Biochemist: The target is the sporulation protein YabP from Oscillospiraceae, possibly just one domain of it, and the binder is a nanobody.

Target sequence: MSEALMHDIVIENRKRLSATGIQNVDSYEDDCIVAQSECGEIVIKGHELKISRLSVETGDMTVDGNIDSVSYNAPKVSGSFFSRVFK

Starting nanobody: QVQLVESGGGLVQAGGSLRLSCAASGFSSRLLLMAWYRQAPGKQRELVAAILLADNTKYADFVKGRFTISRGNAKNTVYLQMNSLSVEDTAVYYCATPLRVFRPDPYYYWGQGTQVTVSS

Folding the sequences together gives this model.
């Protein structure tokens, strides 16, 4: 059951974050990336953040930059869609 | 308001070149995927080129080698460099971005289009 859900994060030197199990990217800014994963919403805060790799087939994502924090929130559904589109 | 605005279309002689531009505004974040489509009279809209992130590009078979998609320095800006144009390239060219990259339902935002006319 839990073995069917694969989500990992590896942070190297606070300069590179590699994640698996990414299901969507809701927001992508220089200082904040918000993504949905199999384990909830991930908020990556930092500076000069860049998604350097993204595989829609495997859900792998690599973020380069200066990483200040990573936090998890309960999954957000429809709200992020409307916030991004209709502000 | 979210908006995609194309520019750079016009009339050009066969063998000539054009550079199309698209600026996306009103989006709060960087757009992961941006694409160019075209539609000739009486035909269905078809993909020309797409770019994911900074440099992961895809081209339709008919444009291989002649066109280049690239991102501009300005946020959410893409270009289509079109070389060796022929009459068959005459169409309205649209800039587009999907609402979501991972979703199978491909809701896209579309620009109004820019006309490219290639004369012999």
């Amino acid at each position: 059951m839990s073995e069917a859900l694969m989500h990992d994060i590896v942070i190297e030197n606070r300069k590179r974050l590699s994640a698996t199990g990414i299901q969507n990217v809701d927001s992508y800014e220089d200082d904040c990336i918000v993504a949905q994963s199999e384990c909830g919403e991930i908020v990556i805060k930092g500076h000069e953040l860049k998604i350097s790799r993204l595989s829609v087939e495997t859900g792998d994502m690599t973020v380069d930059g200066n990483i200040d924090s990573v936090s998890y929130n309960a999954p957000k559904v429809s709200g992020s869609f409307f916030s991004r589109v209709f502000k | 308001q979210v908006q995609l605005v194309e520019s750079g279309g016009g009339l050009v002689q066969a063998g000539g070149s054009l550079r199309l531009s698209c600026a996306a505004s009103g989006f709060s974040s960087r757009l992961l995927l941006m694409a160019w489509y075209r539609q000739a009279p009486g035909k269905q809209r078809e993909l020309v080129a797409a770019i994911l992130l900074a440099d992961n590009t895809k081209y339709a078979d008919f444009v291989k080698g002649r066109f280049t998609i690239s991102r501009g320095n300005a946020k959410n800006t893409v270009y289509l460099q079109m070389n060796s144009l022929s009459v068959e390239d005459t169409a309205v060219y649209y800039c587009a971005t999907p609402l979501r990259v991972f979703r199978p339902d491909p809701y896209y935002y579309w620009g109004q289009g820019t006309q490219v006319t290639v004369s012999s």

Where is the site?

Structural biologist: Mostly on strands, across target residues Ile22 to Asp30 and Leu49 to Val56. Numbering runs sequentially along each chain, without an antibody scheme. Every structure and every change in binding here is computed, not measured.

Biochemist: Binder Arg30 in CDR1 packs against target Tyr28 and pairs backbones with it, forms a salt bridge with Asp30, and hydrogen-bonds to the Leu49 backbone. In which direction does Arg30→Glu push predicted binding?

Structural biologist: Downward. The mutant has no reliable pose, but a carboxylate would probably repel target Asp30, which arginine attracts.

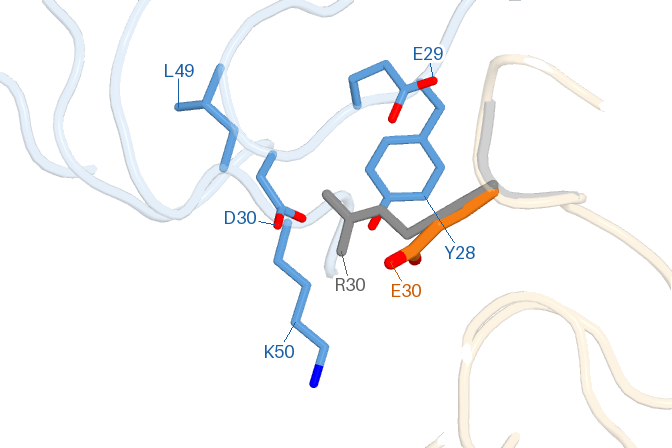
Arg30→Glu near target Tyr28, Asp30 and Leu49, with the old side chain gray, the new one orange and target residues blue. In every panel, a dashed line is a polar contact in that particular model; the description keeps to bonds found in a majority of the models.

Biochemist: Binder Tyr109 in CDR3 has no consistent target contact. Give me a call on Tyr109→Met: keep, cut, or indifferent?

Structural biologist: Cut; predicted binding worsens. The nanobody's placement becomes uncertain, and the contacts don't explain why.

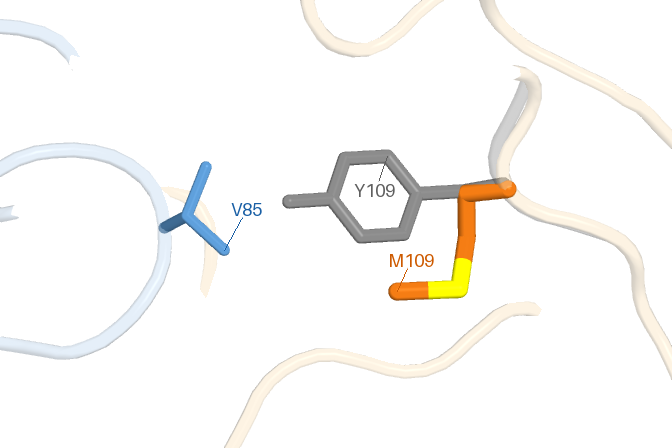
Tyr109→Met, with target Val85.

Biochemist: Binder Arg100 in CDR3 only grazes target Asn24. Quick sanity check on Arg100→Phe: gain, loss, or wash?

Structural biologist: A predicted loss, with no clear docking. A bulky ring may be a poor neighbor for that polar amide.

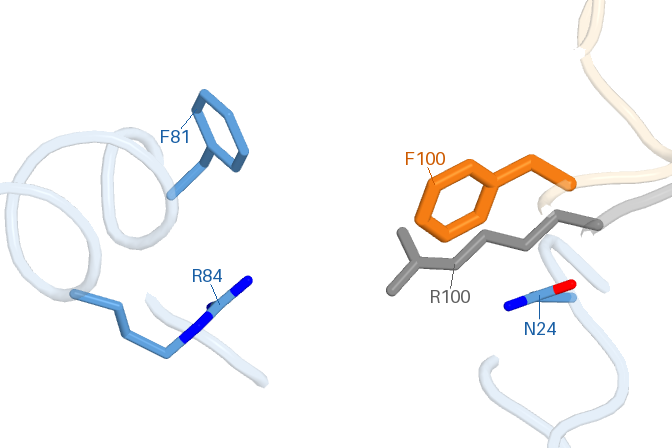
Arg100→Phe, with target Asn24, Phe81 and Arg84.

Biochemist: Binder Ser28 in CDR1 brushes target Glu29, and binder Leu53 in CDR2 rests on target Ile51 and Arg53. What is the net effect of Ser28→Arg/Leu53→Trp?

Structural biologist: A net loss in modelled binding, and an unsettled pose. Tryptophan may be too large there, but this mutant can't separate the swaps.

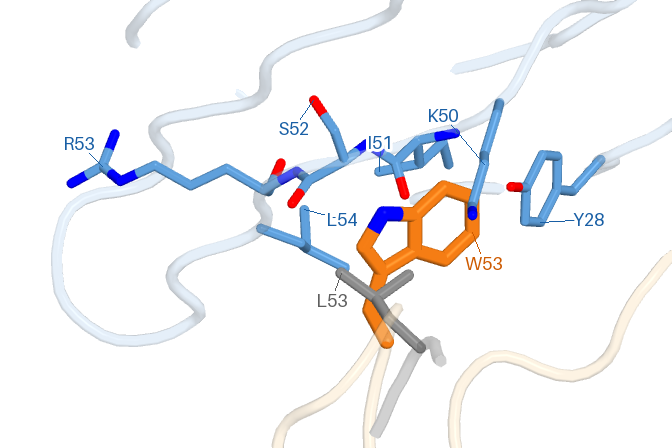
Leu53→Trp, with target Ile51, Arg53 and Leu54.

Biochemist: Binder Ser29 in CDR1 lies against target Ser27 and makes a backbone hydrogen bond to Glu29. Pair it with binder Arg100, beside target Asn24: which way does Ser29→Leu/Arg100→Thr push binding?

Structural biologist: Downward, in the prediction. With no dependable contacts to inspect, I can't assign the loss to either swap.

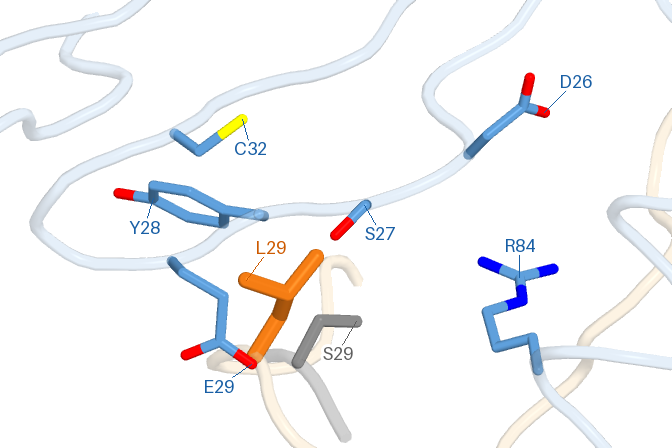
Ser29→Leu, with target Ser27, Tyr28 and Glu29.

Biochemist: Keep or cut Ser28→Asn/Tyr109→Lys? The serine skims target Glu29, and the tyrosine has no regular partner.

Structural biologist: Cut; computed binding worsens and the pose is doubtful. Such sparse original contacts offer no explanation.

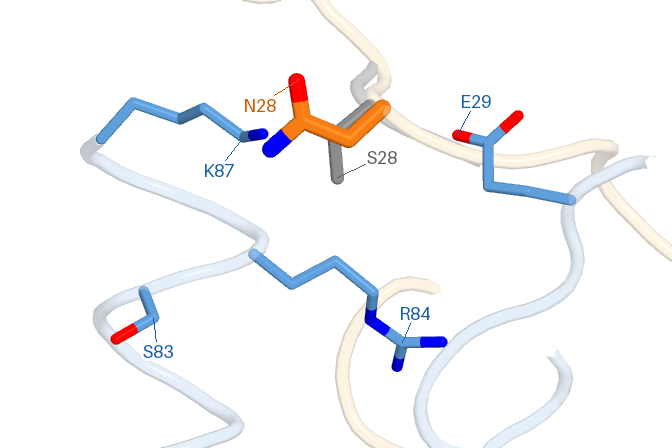
Ser28→Asn, with target Glu29, Ser83, Arg84 and Lys87.

Biochemist: Back to binder Ser29, against target Ser27 and Glu29. Is Ser29→Tyr a gain, loss, or wash?

Structural biologist: A predicted loss. No trustworthy pose emerges, though I suspect the ring needs more room than this close approach to the strand allows.

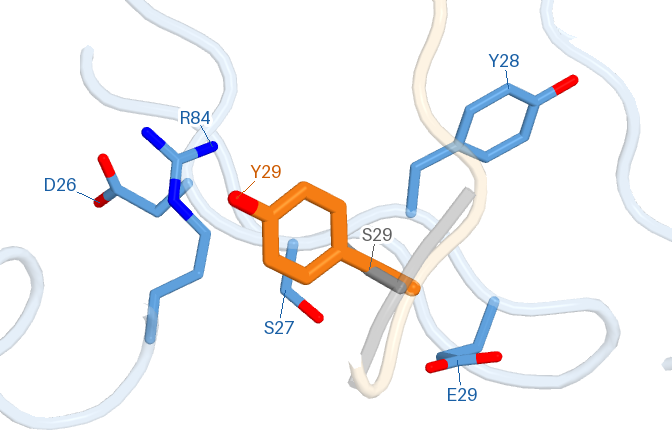
Ser29→Tyr, with target Asp26, Ser27, Tyr28 and Glu29.

Biochemist: Binder Phe102 in CDR3 nestles among target Ile22, Gln23, Asn24, Leu54 and Val56, while binder Arg100 just reaches Asn24. What is the net effect of Arg100→Met/Phe102→Met?

Structural biologist: A net loss in expected binding, without a settled placement. Flexible methionine may fill the ring's space poorly, but either swap could be responsible.

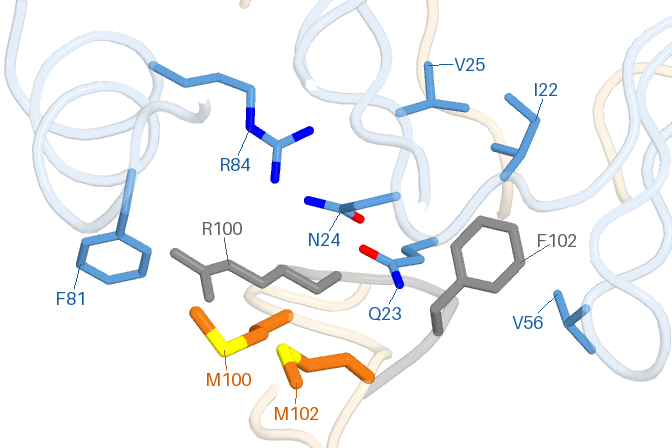
Arg100→Met/Phe102→Met, with target Ile22, Gln23, Asn24 and Val56.

Biochemist: Binder Pro106 in CDR3 makes no lasting contact with the target. Where does Pro106→Ser push predicted binding?

Structural biologist: Upward, so this becomes the parent sequence, the one we build on. Serine makes no lasting contact either. Removing proline's backbone constraint might let the loop settle better, but the contacts don't show that.

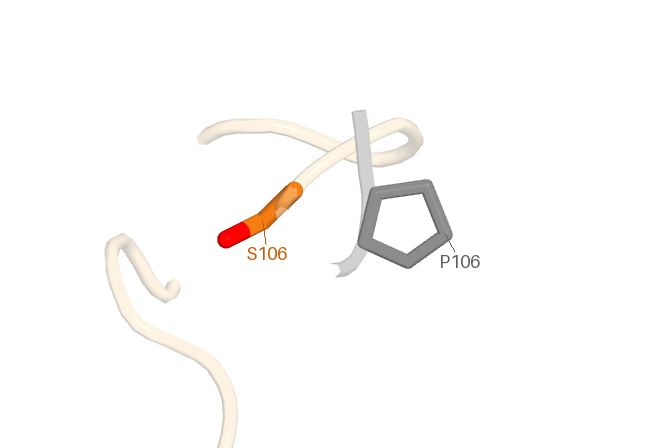
Pro106→Ser, with no target residue near enough to draw.

Biochemist: In this parent sequence, binder Arg30 holds target Tyr28 and Asp30, plus the backbones of Glu29 and Leu49. Your call on Arg30→Met?

Structural biologist: Cut; predicted binding worsens sharply, and the pose is unresolved. Methionine offers a long chain without the charge or hydrogen-bond donors. Since neutral and acidic replacements both lose, arginine's charged tip probably matters.

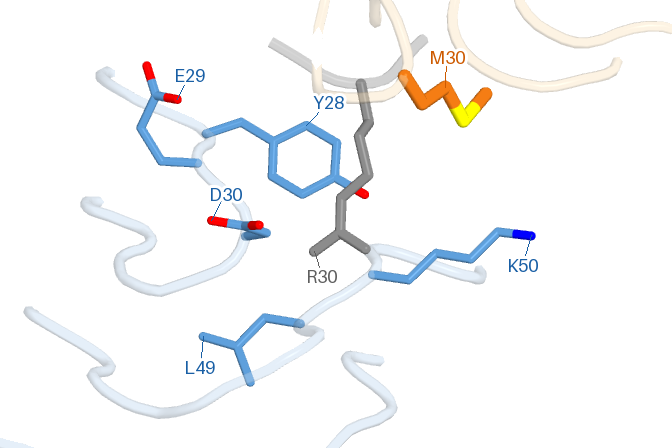
Arg30→Met, with target Tyr28, Glu29, Asp30 and Leu49.

Biochemist: Binder Phe102 still covers the target patch around Ile22, Leu54 and Val56. Phe102→Ile: gain, loss, or wash?

Structural biologist: A large predicted loss, with no reliable docking. Being hydrophobic seems insufficient; the broad, flat ring may be what fits.

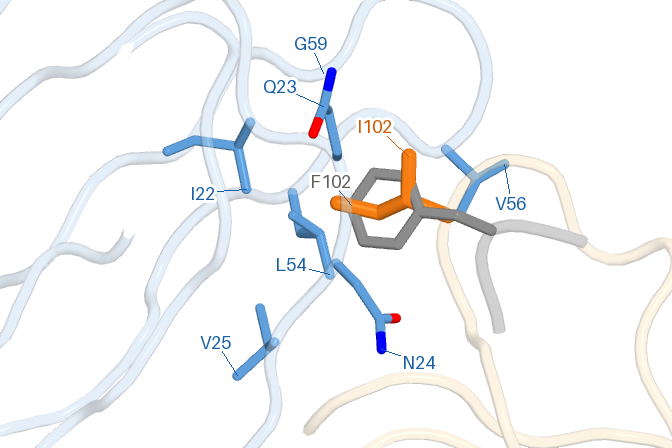
Phe102→Ile, with target Ile22, Asn24, Leu54 and Val56.

Biochemist: Binder Ser28 grazes target Glu29, and binder Leu99 in CDR3 has no stable target contact. What is the net effect of altering the parent sequence with Ser28→Arg/Leu99→Glu?

Structural biologist: A net gain in predicted binding, and both swaps carry forward. Arg28 still only grazes target Glu29, and Glu99 finds no steady partner. Target Glu29 even loses its salt bridge with binder framework Lys75 and its backbone hydrogen bond from binder Arg30. Arginine may suit the acidic neighborhood, but the contacts don't explain the gain, and neither swap alone gets credit.

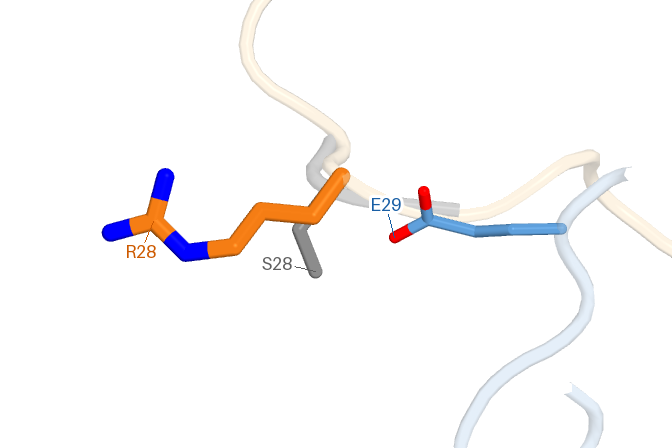
Ser28→Arg, with target Glu29.

Biochemist: Binder Arg100 remains at the fringe of target Asn24. In which direction does Arg100→Ile push modelled binding?

Structural biologist: Steeply downward. Isoleucine touches Asn24 just as faintly, so the contacts don't account for the drop. As with phenylalanine, a greasy group may be unwelcome in a polar spot.

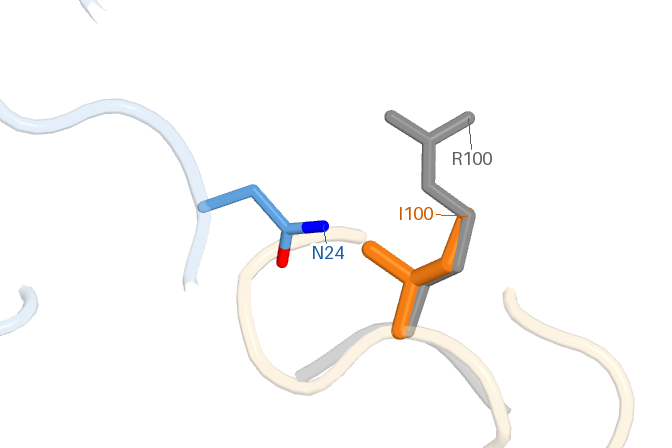
Arg100→Ile, with target Asn24.

Biochemist: Binder Arg28 hardly meets target Glu29. Arg28→Ile: keep, cut, or indifferent?

Structural biologist: Cut; computed binding is far worse, and the placement is unclear. Arginine seems to matter despite its light touch, perhaps through longer-range attraction, or else branched isoleucine disturbs the loop.

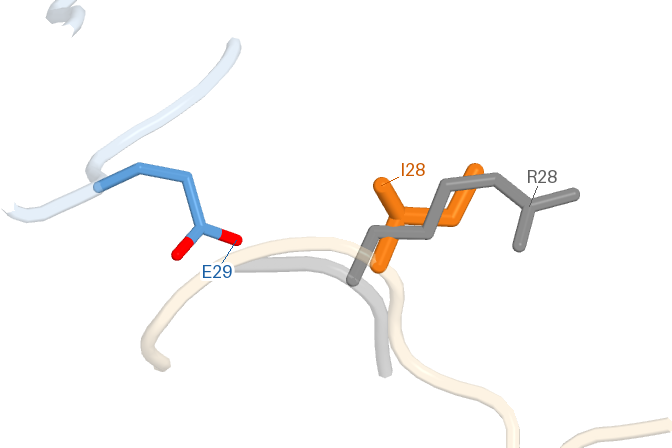
Arg28→Ile, with target Glu29.

Biochemist: Binder Leu32 in CDR1 now sits against target Val25, Tyr28 and Leu54. Quick check on Leu32→Tyr: gain, loss, or wash?

Structural biologist: A heavy predicted loss, leaving no convincing pose. That hydrophobic patch probably fits leucine closely, with little room for a ring and hydroxyl.

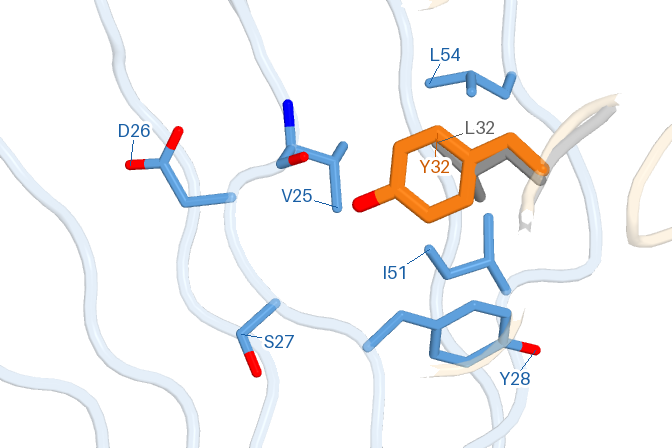
Leu32→Tyr, with target Val25, Tyr28, Ile51 and Leu54.

Biochemist: Binder Phe102 retains target Ile22, Gln23, Asn24, Leu54 and Val56. What is the net effect of Phe102→Ile in the current parent sequence?

Structural biologist: A net loss in predicted binding, though milder than before. Isoleucine reaches the same residues, and binder Lys75 regains its salt bridge with target Glu29. However, binder Ser29 loses a hydrogen bond to the target Tyr28 backbone, and binder Leu32 leaves target Leu54. The ring may therefore help seat CDR1 as well.

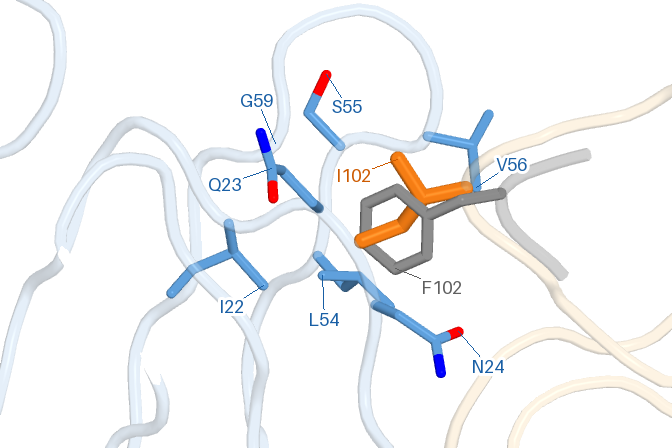
Phe102→Ile, with target Ile22, Gln23, Asn24, Leu54 and Val56.

Biochemist: In the parent sequence, binder Ser29 tucks against target Ser27 and Tyr28, hydrogen-bonding to the former and to the latter's backbone. Which way does Ser29→Leu alone push expected binding?

Structural biologist: Far downward, with no well-defined pose. Leucine adds bulk and removes the hydroxyl. Taken with the tyrosine mutant, this suggests the position needs something both small and polar.

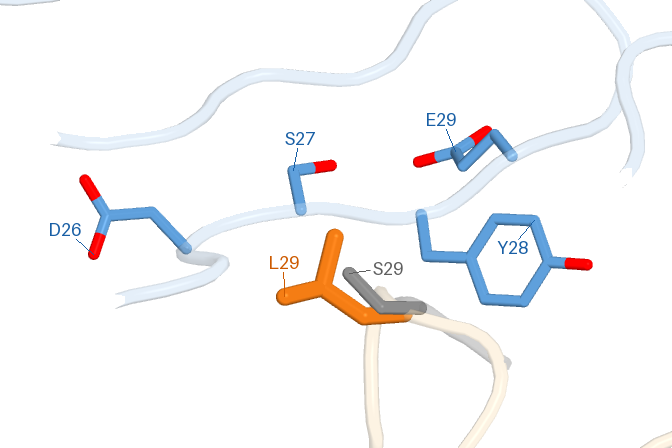
Ser29→Leu, with target Asp26, Ser27, Tyr28 and Glu29.

Biochemist: Take binder Leu32 again, on target Val25, Tyr28 and Leu54. Your call on Leu32→Trp?

Structural biologist: Cut; predicted binding falls a long way. I have no dependable contacts to read, but both aromatic replacements losing points to a size limit.

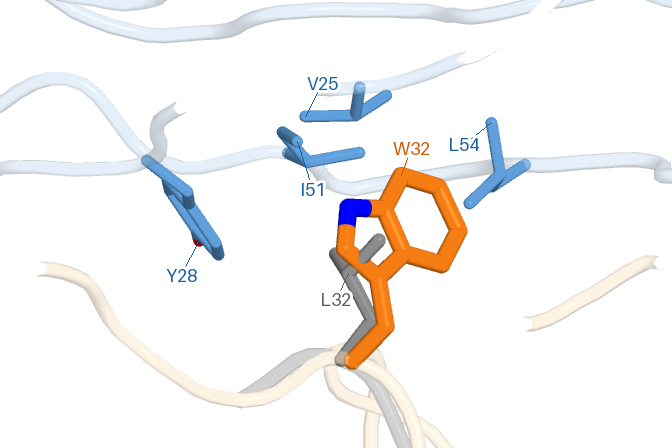
Leu32→Trp, with target Val25, Tyr28, Ile51 and Leu54.

Biochemist: And binder Arg100, with its glancing touch on target Asn24? Is Arg100→Ser a gain, loss, or wash?

Structural biologist: A large predicted gain, and the swap stays. Ser100 hydrogen-bonds to target Asn24, binder Val101 recovers its starting contact with target Val56, and binder Phe102 now reaches target Val25. A short polar side chain probably satisfies the amide and lets CDR3 lie closer, which phenylalanine and isoleucine would not. Threonine is similar, but appears only alongside Ser29→Leu, a swap that loses by itself.

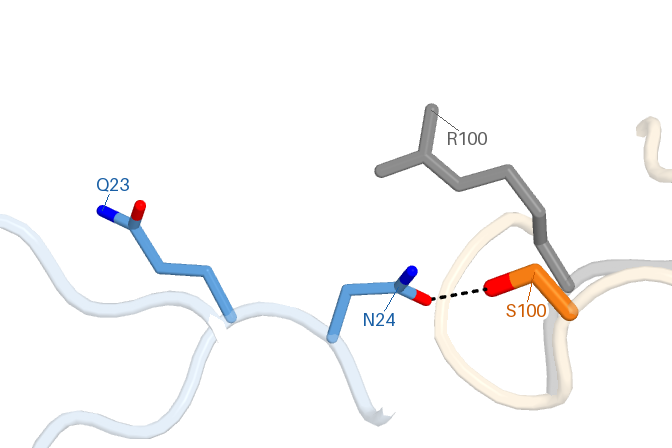
Arg100→Ser, with target Gln23 and Asn24.

Biochemist: Which design comes out best overall?

Structural biologist: The one carrying Ser28→Arg/Leu99→Glu/Arg100→Ser/Pro106→Ser. Its predicted binding is far better than the start's, and its interface is modelled with confidence.

Final nanobody: QVQLVESGGGLVQAGGSLRLSCAASGFRSRLLLMAWYRQAPGKQRELVAAILLADNTKYADFVKGRFTISRGNAKNTVYLQMNSLSVEDTAVYYCATPESVFRPDSYYYWGQGTQVTVSS

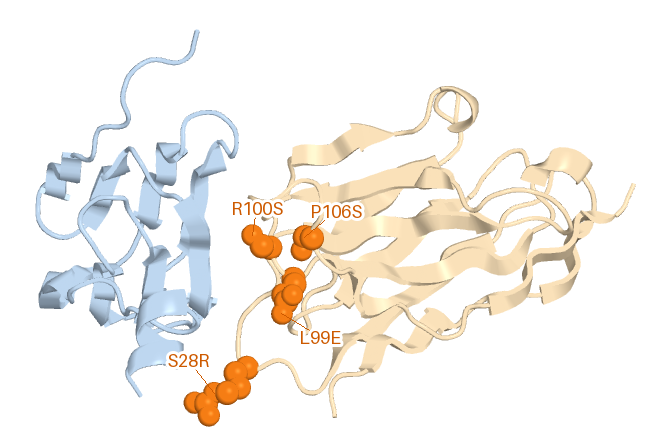
The whole final complex, with the target pale blue, the binder pale orange and side chains that differ from the start as orange spheres.

Biochemist: So what does this target want from a binder?

Structural biologist: The predictions favor closely fitted hydrophobic packing with polar anchors around it. In CDR1, that means small, hydrogen-bonding Ser29 against target Ser27 and Tyr28, positive Arg30 for target Asp30 and the Leu49 backbone, and medium-sized Leu32 on target Val25, Tyr28 and Leu54. In CDR2, Leu53 covers target Ile51, Arg53 and Leu54, though no mutant tests it alone. In CDR3, they favor small, polar Ser100 at target Asn24, with Val101 on target Val56 and aromatic Phe102 spanning target Ile22 to Val25, Leu54 and Val56.

They also favor keeping binder Ser106, Tyr109 and the Arg28/Glu99 pair, although direct contacts don't explain why. In the binder, they argue against bulk at 29, aromatics at 32, losing the positive charge at 30, hydrophobic side chains at 100, and giving up the ring at 102.